The target is a CatB-related O-acetyltransferase from Sphingomonadales.

Target sequence: MTDTKDILSALSVQIEPGVRIGYPDPREALIEPPVLIRPGTYDIDFIGAFTFMGGRQTELRHVWMIGRFCSIAYNIMAGVEEHPTDFLSPSPMFQGAFDWKQAERFRTDNRDILSHSSHKWWSRRDTEFGKIRIGSDVWIGEGALIRRGITIGDGAVIASRAVVTKDVPPYAIVGGTPARILRYRFEPAVIDALLRLSWWSYGLSALAGVDMSDIHQAIDRIDQNIATGNAKVYQTPLVQIDAAGGVGLLRHDAAGFVPITLEQWLDDPASR

Starting binder sequence: MDEELIEMHRKVLDSINHKSPSLEFALLFFQFATVIAELRSSKDGDDEKLTSKARRLYNEIVYENENYS

Computed backbone of the complex, before any changes:
């Protein structure tokens, strides 16, 4: 008996056909429901609730976290591999890529020195070109290209077809090739208030009575919902996808995250 | 009211210098953010158990951040 489709359906984790989790190989990922993932390749450690992404030829590599309420369009290319430009050659064939027969003797005859330079590059690459972090309430437009190792702040907007090579501040709107800050979504005082509120931490409960089109009313109402205790921290079991493609469920409790079964979750009053 | 812990959370976000943080580190960060949100919506505002948990998680994050070079 498999719980995979039952778990995904019960938690509203929608993974369309043509989704690959992990790159180059399958790997573990955590998903905070609900989420919609459209066709593409997704090397992501953690995906926050109320986020949708993907479609067409989307490829997200070397992503650490994507926050809550993100709108990530299709044809996104993120975290493409870096190559050493200060080695004799940037070609990954000298770091073990490609099984070309023409290179077999070369690799055999030069194994030790190639291993030495390869480990130099791999160590430097992982130190210099880290993982991408995407905050909450981020909008990434169609066809954007995002360089490995950058941070995209909460509430930021990446315009369609932007080439993002530097960190994006919270609530900034960036665009162009290379991308630059075009403007901010709101005046600084409003941005400061929104970041202090971090309404996405409460999921939908902070948004009771909020007029999405009136930012000042929204801020006042969210602040009231938090202050009165009407807003509750959003907590849900995490869906764990392991490297073998198995699907598990983790519940947050006092000691951290512990495995539970779908039946244990369905019996929990919090599931209703 | 827990301005120190809110500033700690902001400092963590601004000063993460992990280049390749792990999935386990994501869970740690997620737990910390959750506790900060709980403190901000707490009726007491100075819940000692939550504050102690937040400081413990903050120290754990700082340790991971400093030793992941």
């Amino acid at each position: 008996m498999t719980d995979t489709k039952d778990i995904l359906s019960a938690l509203s984790v929608q993974i369309e056909p043509g989704v690959r989790i992990g790159y180059p190989d399958p790997r573990e990922a955590l998903i905070e429901p609900p989420v919609l993932i459209r066709p593409g390749t997704y090397d992501i450690d953690f995906i926050g609730a109320f986020t949708f992404m993907g479609g067409r030829q989307t490829e997200l590599r070397h992503v650490w976290m994507i926050g809550r309420f993100c709108s990530i369009a299709y044809n996104i290319m993120a975290g493409v591999e870096e190559h050493p430009t200060d080695f004799l050659s940037p070609s990954p064939m000298f770091q073990g890529a490609f099984d070309w027969k023409q290179a077999e003797r070369f690799r055999t005859d030069n194994r030790d020195i190639l291993s030495h330079s390869s480990h130099k590059w791999w160590s430097r690459r992982d130190t210099e070109f880290g993982k991408i972090r995407i905050g909450s309430d981020v909008w990434i437009g169609e066809g954007a290209l995002i360089r490995r190792g950058i941070t995209i702040g909460d509430g930021a907007v990446i315009a369609s077809r932007a080439v993002v090579t530097k960190d994006v501040p919270p609530y900034a709107i960036v665009g162009g090739t290379p991308a630059r800050i075009l403007r901010y979504r709101f005046e600084p005082a409003v941005i400061d208030a929104l970041l202090r509120l971090s309404w996405w931490s409460y999921g939908l409960s902070a948004l009771a009575g909020v007029d999405m089109s009136d930012i000042h009313q929204a801020i006042d109402r969210i602040d009231q919902n938090i202050a009165t205790g009407n807003a509750k921290v959003y907590q849900t079991p995490l869906v764990q996808i392991d490297a073998a493609g198995g699907v598990g469920l983790l519940r947050h409790d006092a000691a951290g995250f512990v495995p539970i079964t779908l039946e244990q979750w369905l019996d929990d009053p919090a599931s209703r | 009211m827990d301005e120190e812990l809110i500033e700690m959370h902001r400092k963590v976000l601004d000063s993460i210098n992990h280049k390749s943080p792990s999935l386990e580190f994501a869970l740690l960060f997620f737990q910390f953010a959750t506790v900060i949100a709980e403190l901000r919506s707490s009726k007491d505002g100075d819940d000692e158990k939550l504050t102690s948990k937040a400081r413990r998680l903050y120290n754990e994050i700082v340790y991971e951040n400093e030793n992941y070079s």

All structures and binding changes described here are computed predictions, and none has been checked by experiment.

## Round 1: A26S and F29R

Q: What do A26S and F29R do together in the binder's second helix?

A: Predicted affinity falls sharply. Both original residues pack against target W64 and M65, whereas the variant cannot be placed with confidence. Polar and charged groups probably suit this greasy patch poorly, though neither substitution can be blamed alone. The starting design remains the incumbent.

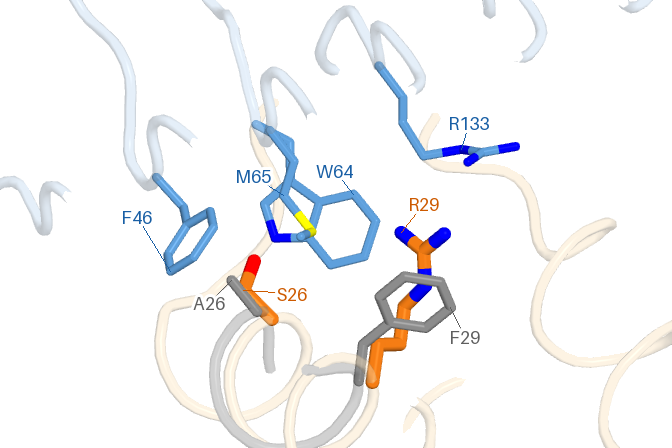
A26S and F29R are laid onto the earlier pose near target W64 and M65, with old side chains gray, new ones orange and target residues blue. The close-ups each come from a single predicted structure, whose polar contacts are dashed; the text counts only contacts that most of the models share.

## Round 2: F25M

Q: How does F25M, in the same helix, fare?

A: Predicted affinity rises, and this variant becomes the incumbent. Methionine rests on target W64 as phenylalanine did, perhaps fitting better because it is flexible. Elsewhere, binder N17 gains a hydrogen bond to target T151, and binder H18 bonds to target D167 and the G149 backbone. Some packing by binder K19, A37 and R40 is lost.

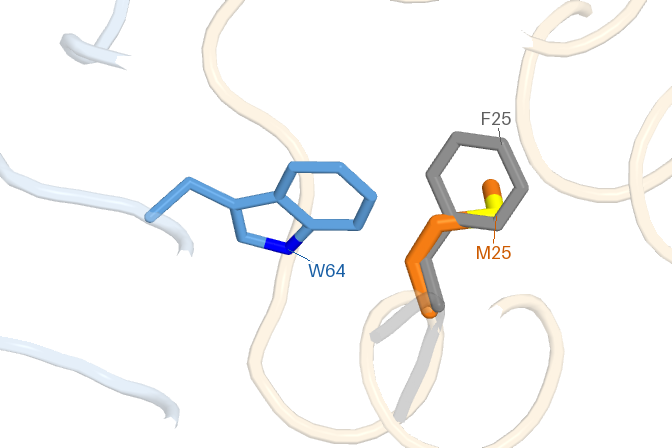
F25M is shown beside target W64.

## Round 3: M25G

Q: What if M25G removes that side chain?

A: There is a large fall in predicted affinity, so M25 stays. Glycine hardly reaches target W64, and a new hydrogen bond from binder K43 to the target T228 backbone does not compensate. The position seems to need nonpolar bulk, and glycine may also loosen the helix.

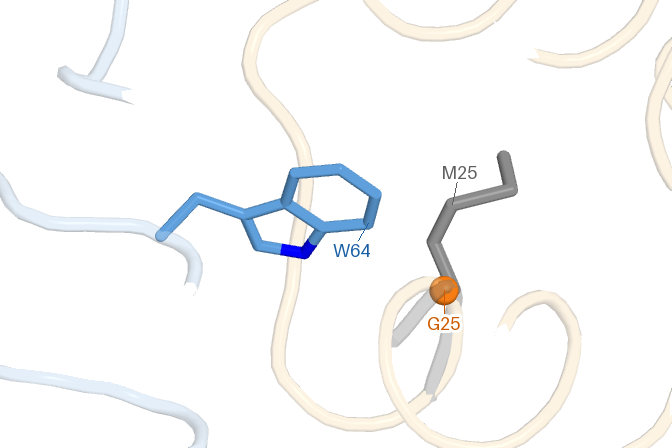
M25G is shown with target W64.

## Round 4: K19D and F30N

Q: What follows from K19D in the loop between the helices, paired with F30N in the second helix?

A: Predicted affinity falls steeply, and both are discarded. In the incumbent, K19 makes a backbone hydrogen bond with target K131, while F30 lies against target E32, F46, L238 and F257. The variant has no reliable pose. Losing the aromatic ring is a plausible cause, but the charge reversal at 19 could also matter.

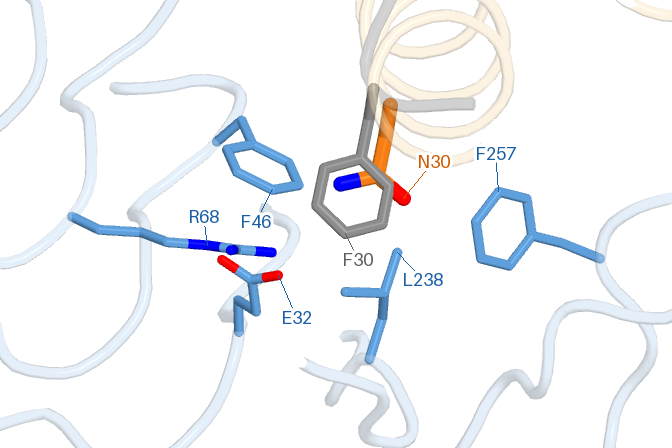
F30N is shown among target E32, F46, L238 and F257.

## Round 5: L23W

Q: What is the effect of L23W, at the start of the second helix?

A: The substitution brings a large fall in predicted affinity and is dropped. Leucine fits against target E28, L30 and D45, but with tryptophan no convincing complex emerges. The rigid double ring is probably too big for the space.

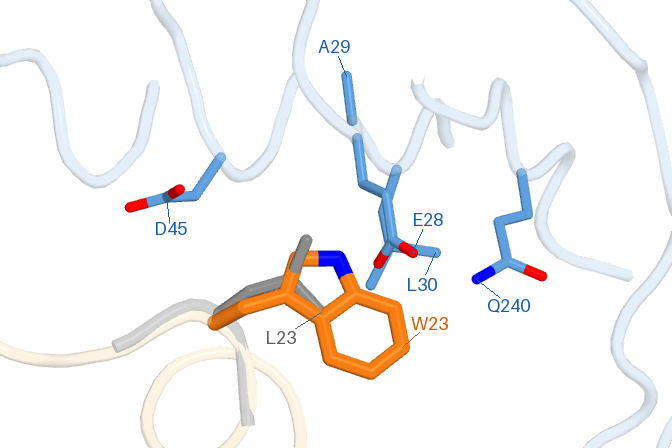
L23W is shown near target E28, A29, L30 and D45.

## Round 6: A26W

Q: How does the binder respond to A26W?

A: Predicted affinity falls far below the incumbent's, so alanine is kept. Its methyl group sits against target W64 and M65, while the tryptophan variant finds no dependable placement. A bulky side chain here likely holds the helix away from the target.

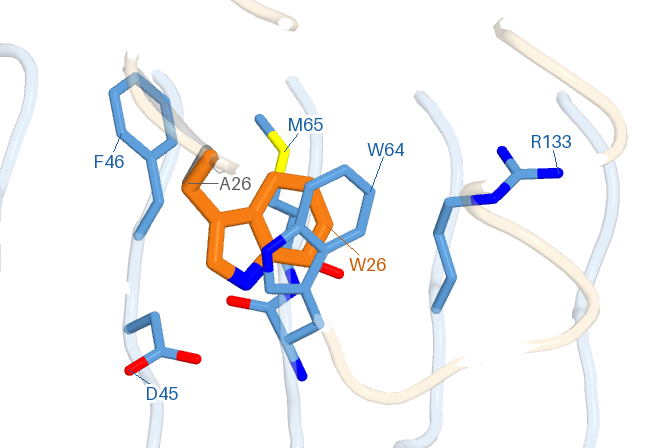
A26W is laid onto the earlier pose near target F46, W64 and M65.

## Round 7: F30Y

Q: What does F30Y change?

A: Predicted affinity rises, giving a new incumbent that carries M25 and Y30. Tyrosine preserves the packing on target E32, F46, L238 and F257 and adds a hydrogen bond to E32, although binder N17 loses its bond to target T151. A ring with a hydroxyl appears well matched to a nonpolar site bordered by an acid.

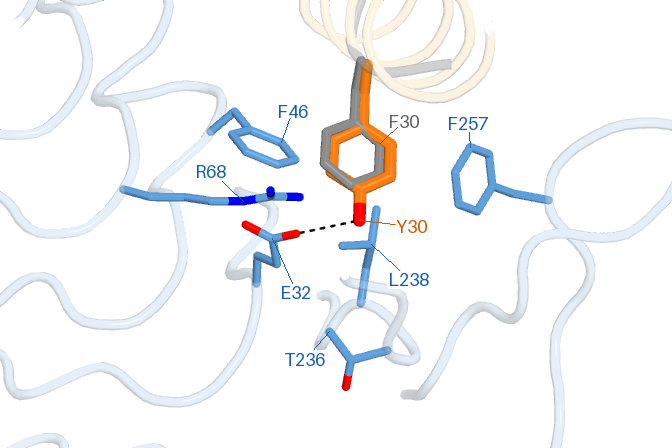
F30Y is shown with target E32, F46, L238 and F257.

## Round 8: K19Y and S20V

Q: What happens when the loop takes K19Y and S20V?

A: Predicted affinity falls a long way, and neither is kept. V20 packs on target D126 and K131, which serine only grazed, but Y19 loses the backbone bond to K131 and has no lasting contact. Binder N17 also loses a hydrogen bond to target R133, and binder H18 its bonds to target G149 and D167. The pair probably shifts the whole loop.

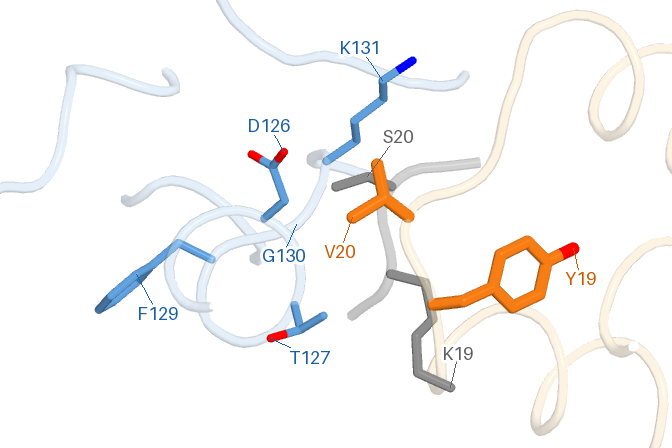
K19Y and S20V are shown near target D126, F129, G130 and K131.

## Round 9: P21L

Q: How does P21L, in the same loop, compare?

A: It makes predicted affinity fall, so proline stays. Leucine retains the packing on target W64 and the backbone hydrogen bond to target K131, and also packs on K131. However, binder K19 loses its own bond to K131, and binder H18 its bond to target D167. Proline's rigid ring may help hold these neighbors in position.

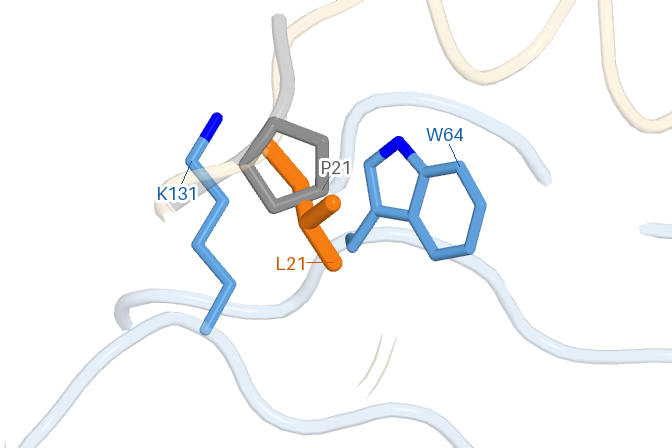
P21L is shown beside target W64 and K131.

## Round 10: I6M and H18G

Q: What comes of I6M in the first helix together with H18G in the loop?

A: Predicted affinity rises, and both substitutions join the incumbent. M6 packs on target R196, where isoleucine had no consistent contact. G18 gives up histidine's hydrogen bonds and only brushes target G130, G149 and T151, while binder L13 gains packing on target R133. Methionine's reach or glycine's freedom may let the first helix settle closer, but their contributions cannot be separated.

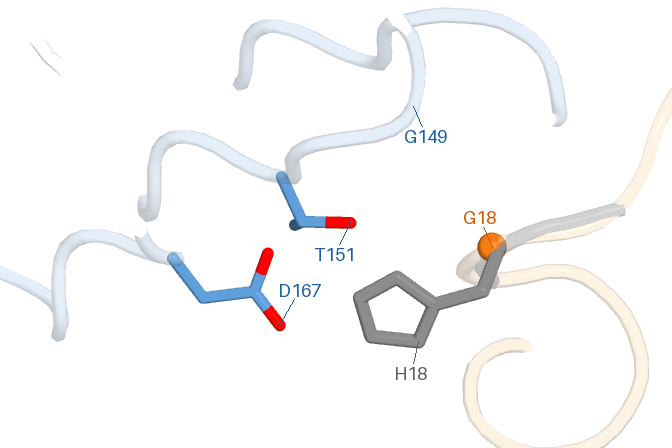
H18G is shown near target G149, T151 and D167.

## Round 11: D2M

Q: What about D2M, near the binder's N-terminus?

A: Predicted affinity falls, and D2 is retained. Neither residue stays in touch with the target, yet packing is lost between binder M6 and target R196, and between binder L23 and target A29. The effect looks indirect, perhaps because aspartate stabilizes the beginning of a helix.

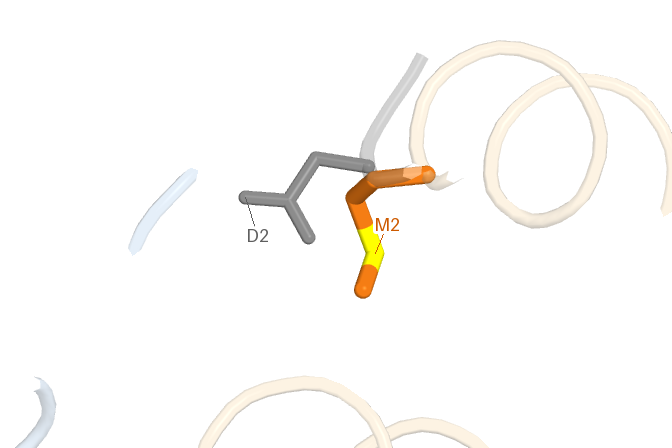
D2M is shown with no target residue close enough to draw.

## Round 12: H9K and P21L

Q: What results when H9K in the first helix accompanies P21L?

A: The fall in predicted affinity is large, and the incumbent stands. H9 has no persistent target contact, while P21 engages target W64 and K131. The variant's pose is too uncertain to interpret. P21L was already unfavorable in round 9, but H9K is not tested alone, so its share is unknown.

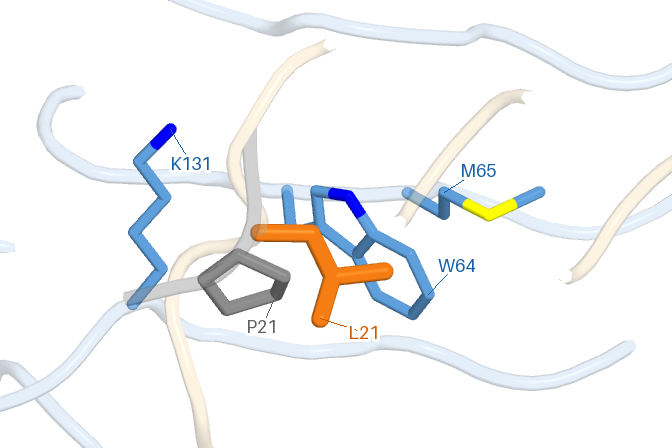
P21L is laid onto the earlier pose near target W64, M65 and K131.

## Round 13: P21L and S69P

Q: And if P21L is combined with S69P at the C-terminus?

A: Predicted affinity falls heavily, and the pair is set aside. L21 leaves target W64 and K131 and only skims target H252, suggesting that the binder has moved. Binder L13 and N17 lose their hold on target R133, and N17 also leaves target T151. Position 69 makes no regular contact as either residue.

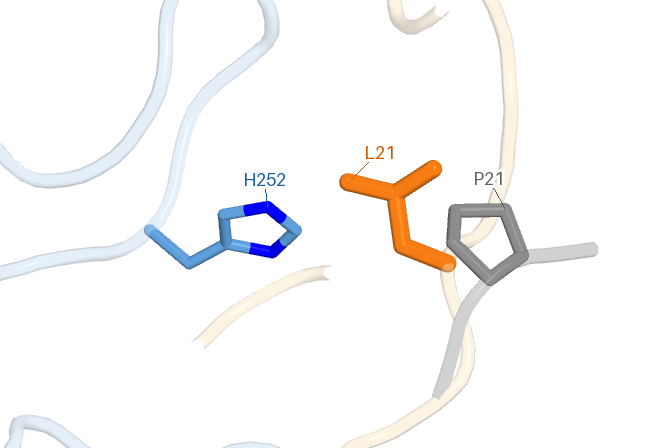
P21L is shown near target H252, with the old binder laid onto the new pose.

## Round 14: S69P

Q: What does S69P do alone?

A: Predicted affinity is essentially unchanged, and the incumbent keeps serine. Neither residue has a sustained contact with the target. This points to P21L as the likelier cause of the fall in round 13.

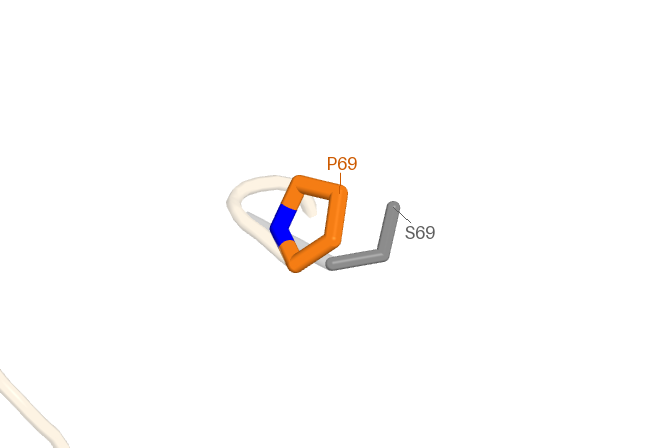
S69P is shown with no target residue near enough to draw.

## Round 15: Q31E

Q: How does Q31E, in the second helix, fare?

A: Predicted affinity holds about level, so Q31 remains. Glutamine packs on target H252 and F257. Glutamate keeps the H252 contact and adds a hydrogen bond to it but leaves F257, and the gain and loss may cancel.

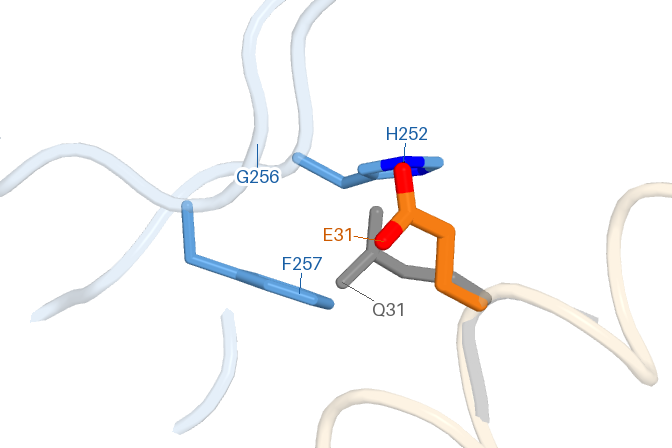
Q31E is shown with target H252, G256 and F257.

## The resulting design

The best design is the incumbent from round 10, carrying I6M, H18G, F25M and F30Y. Its predicted affinity is far above that of the start, and its interface is modelled with confidence.

Final binder sequence: MDEELMEMHRKVLDSINGKSPSLEMALLFYQFATVIAELRSSKDGDDEKLTSKARRLYNEIVYENENYS

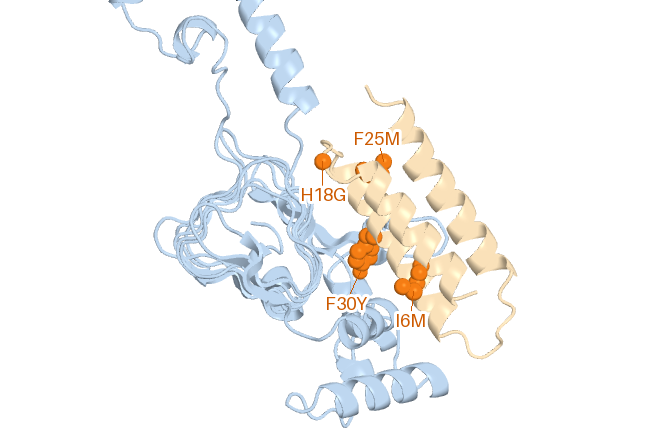
The final complex is shown with the target pale blue, the binder pale orange and side chains that differ from the start as orange spheres.

## What the target wants

The predictions favor nonpolar packing around target W64, supplied by binder I16, P21, M25, A26 and F29, with the last two also covering target M65. Position 25 does best with methionine among the residues tried, and position 26 appears to need a small side chain. Alongside, binder L23 and L27 cover target L30, with leucine preferred to tryptophan at 23. Position 30 favors tyrosine, which packs on target F46, L238 and F257 while bonding to target E32. Position 31 accepts glutamine or glutamate.

In the loop, the models favor proline at 21 and intact backbone bonds from binder K19 and P21 to target K131. M6, which reaches target R196, and G18 are favored as a pair.

The predictions argue against tryptophan at 23 or 26, glycine at 25, leucine at 21 and methionine at 2. They also disfavor A26S with F29R, K19D with F30N, and K19Y with S20V, though these are judged only as pairs.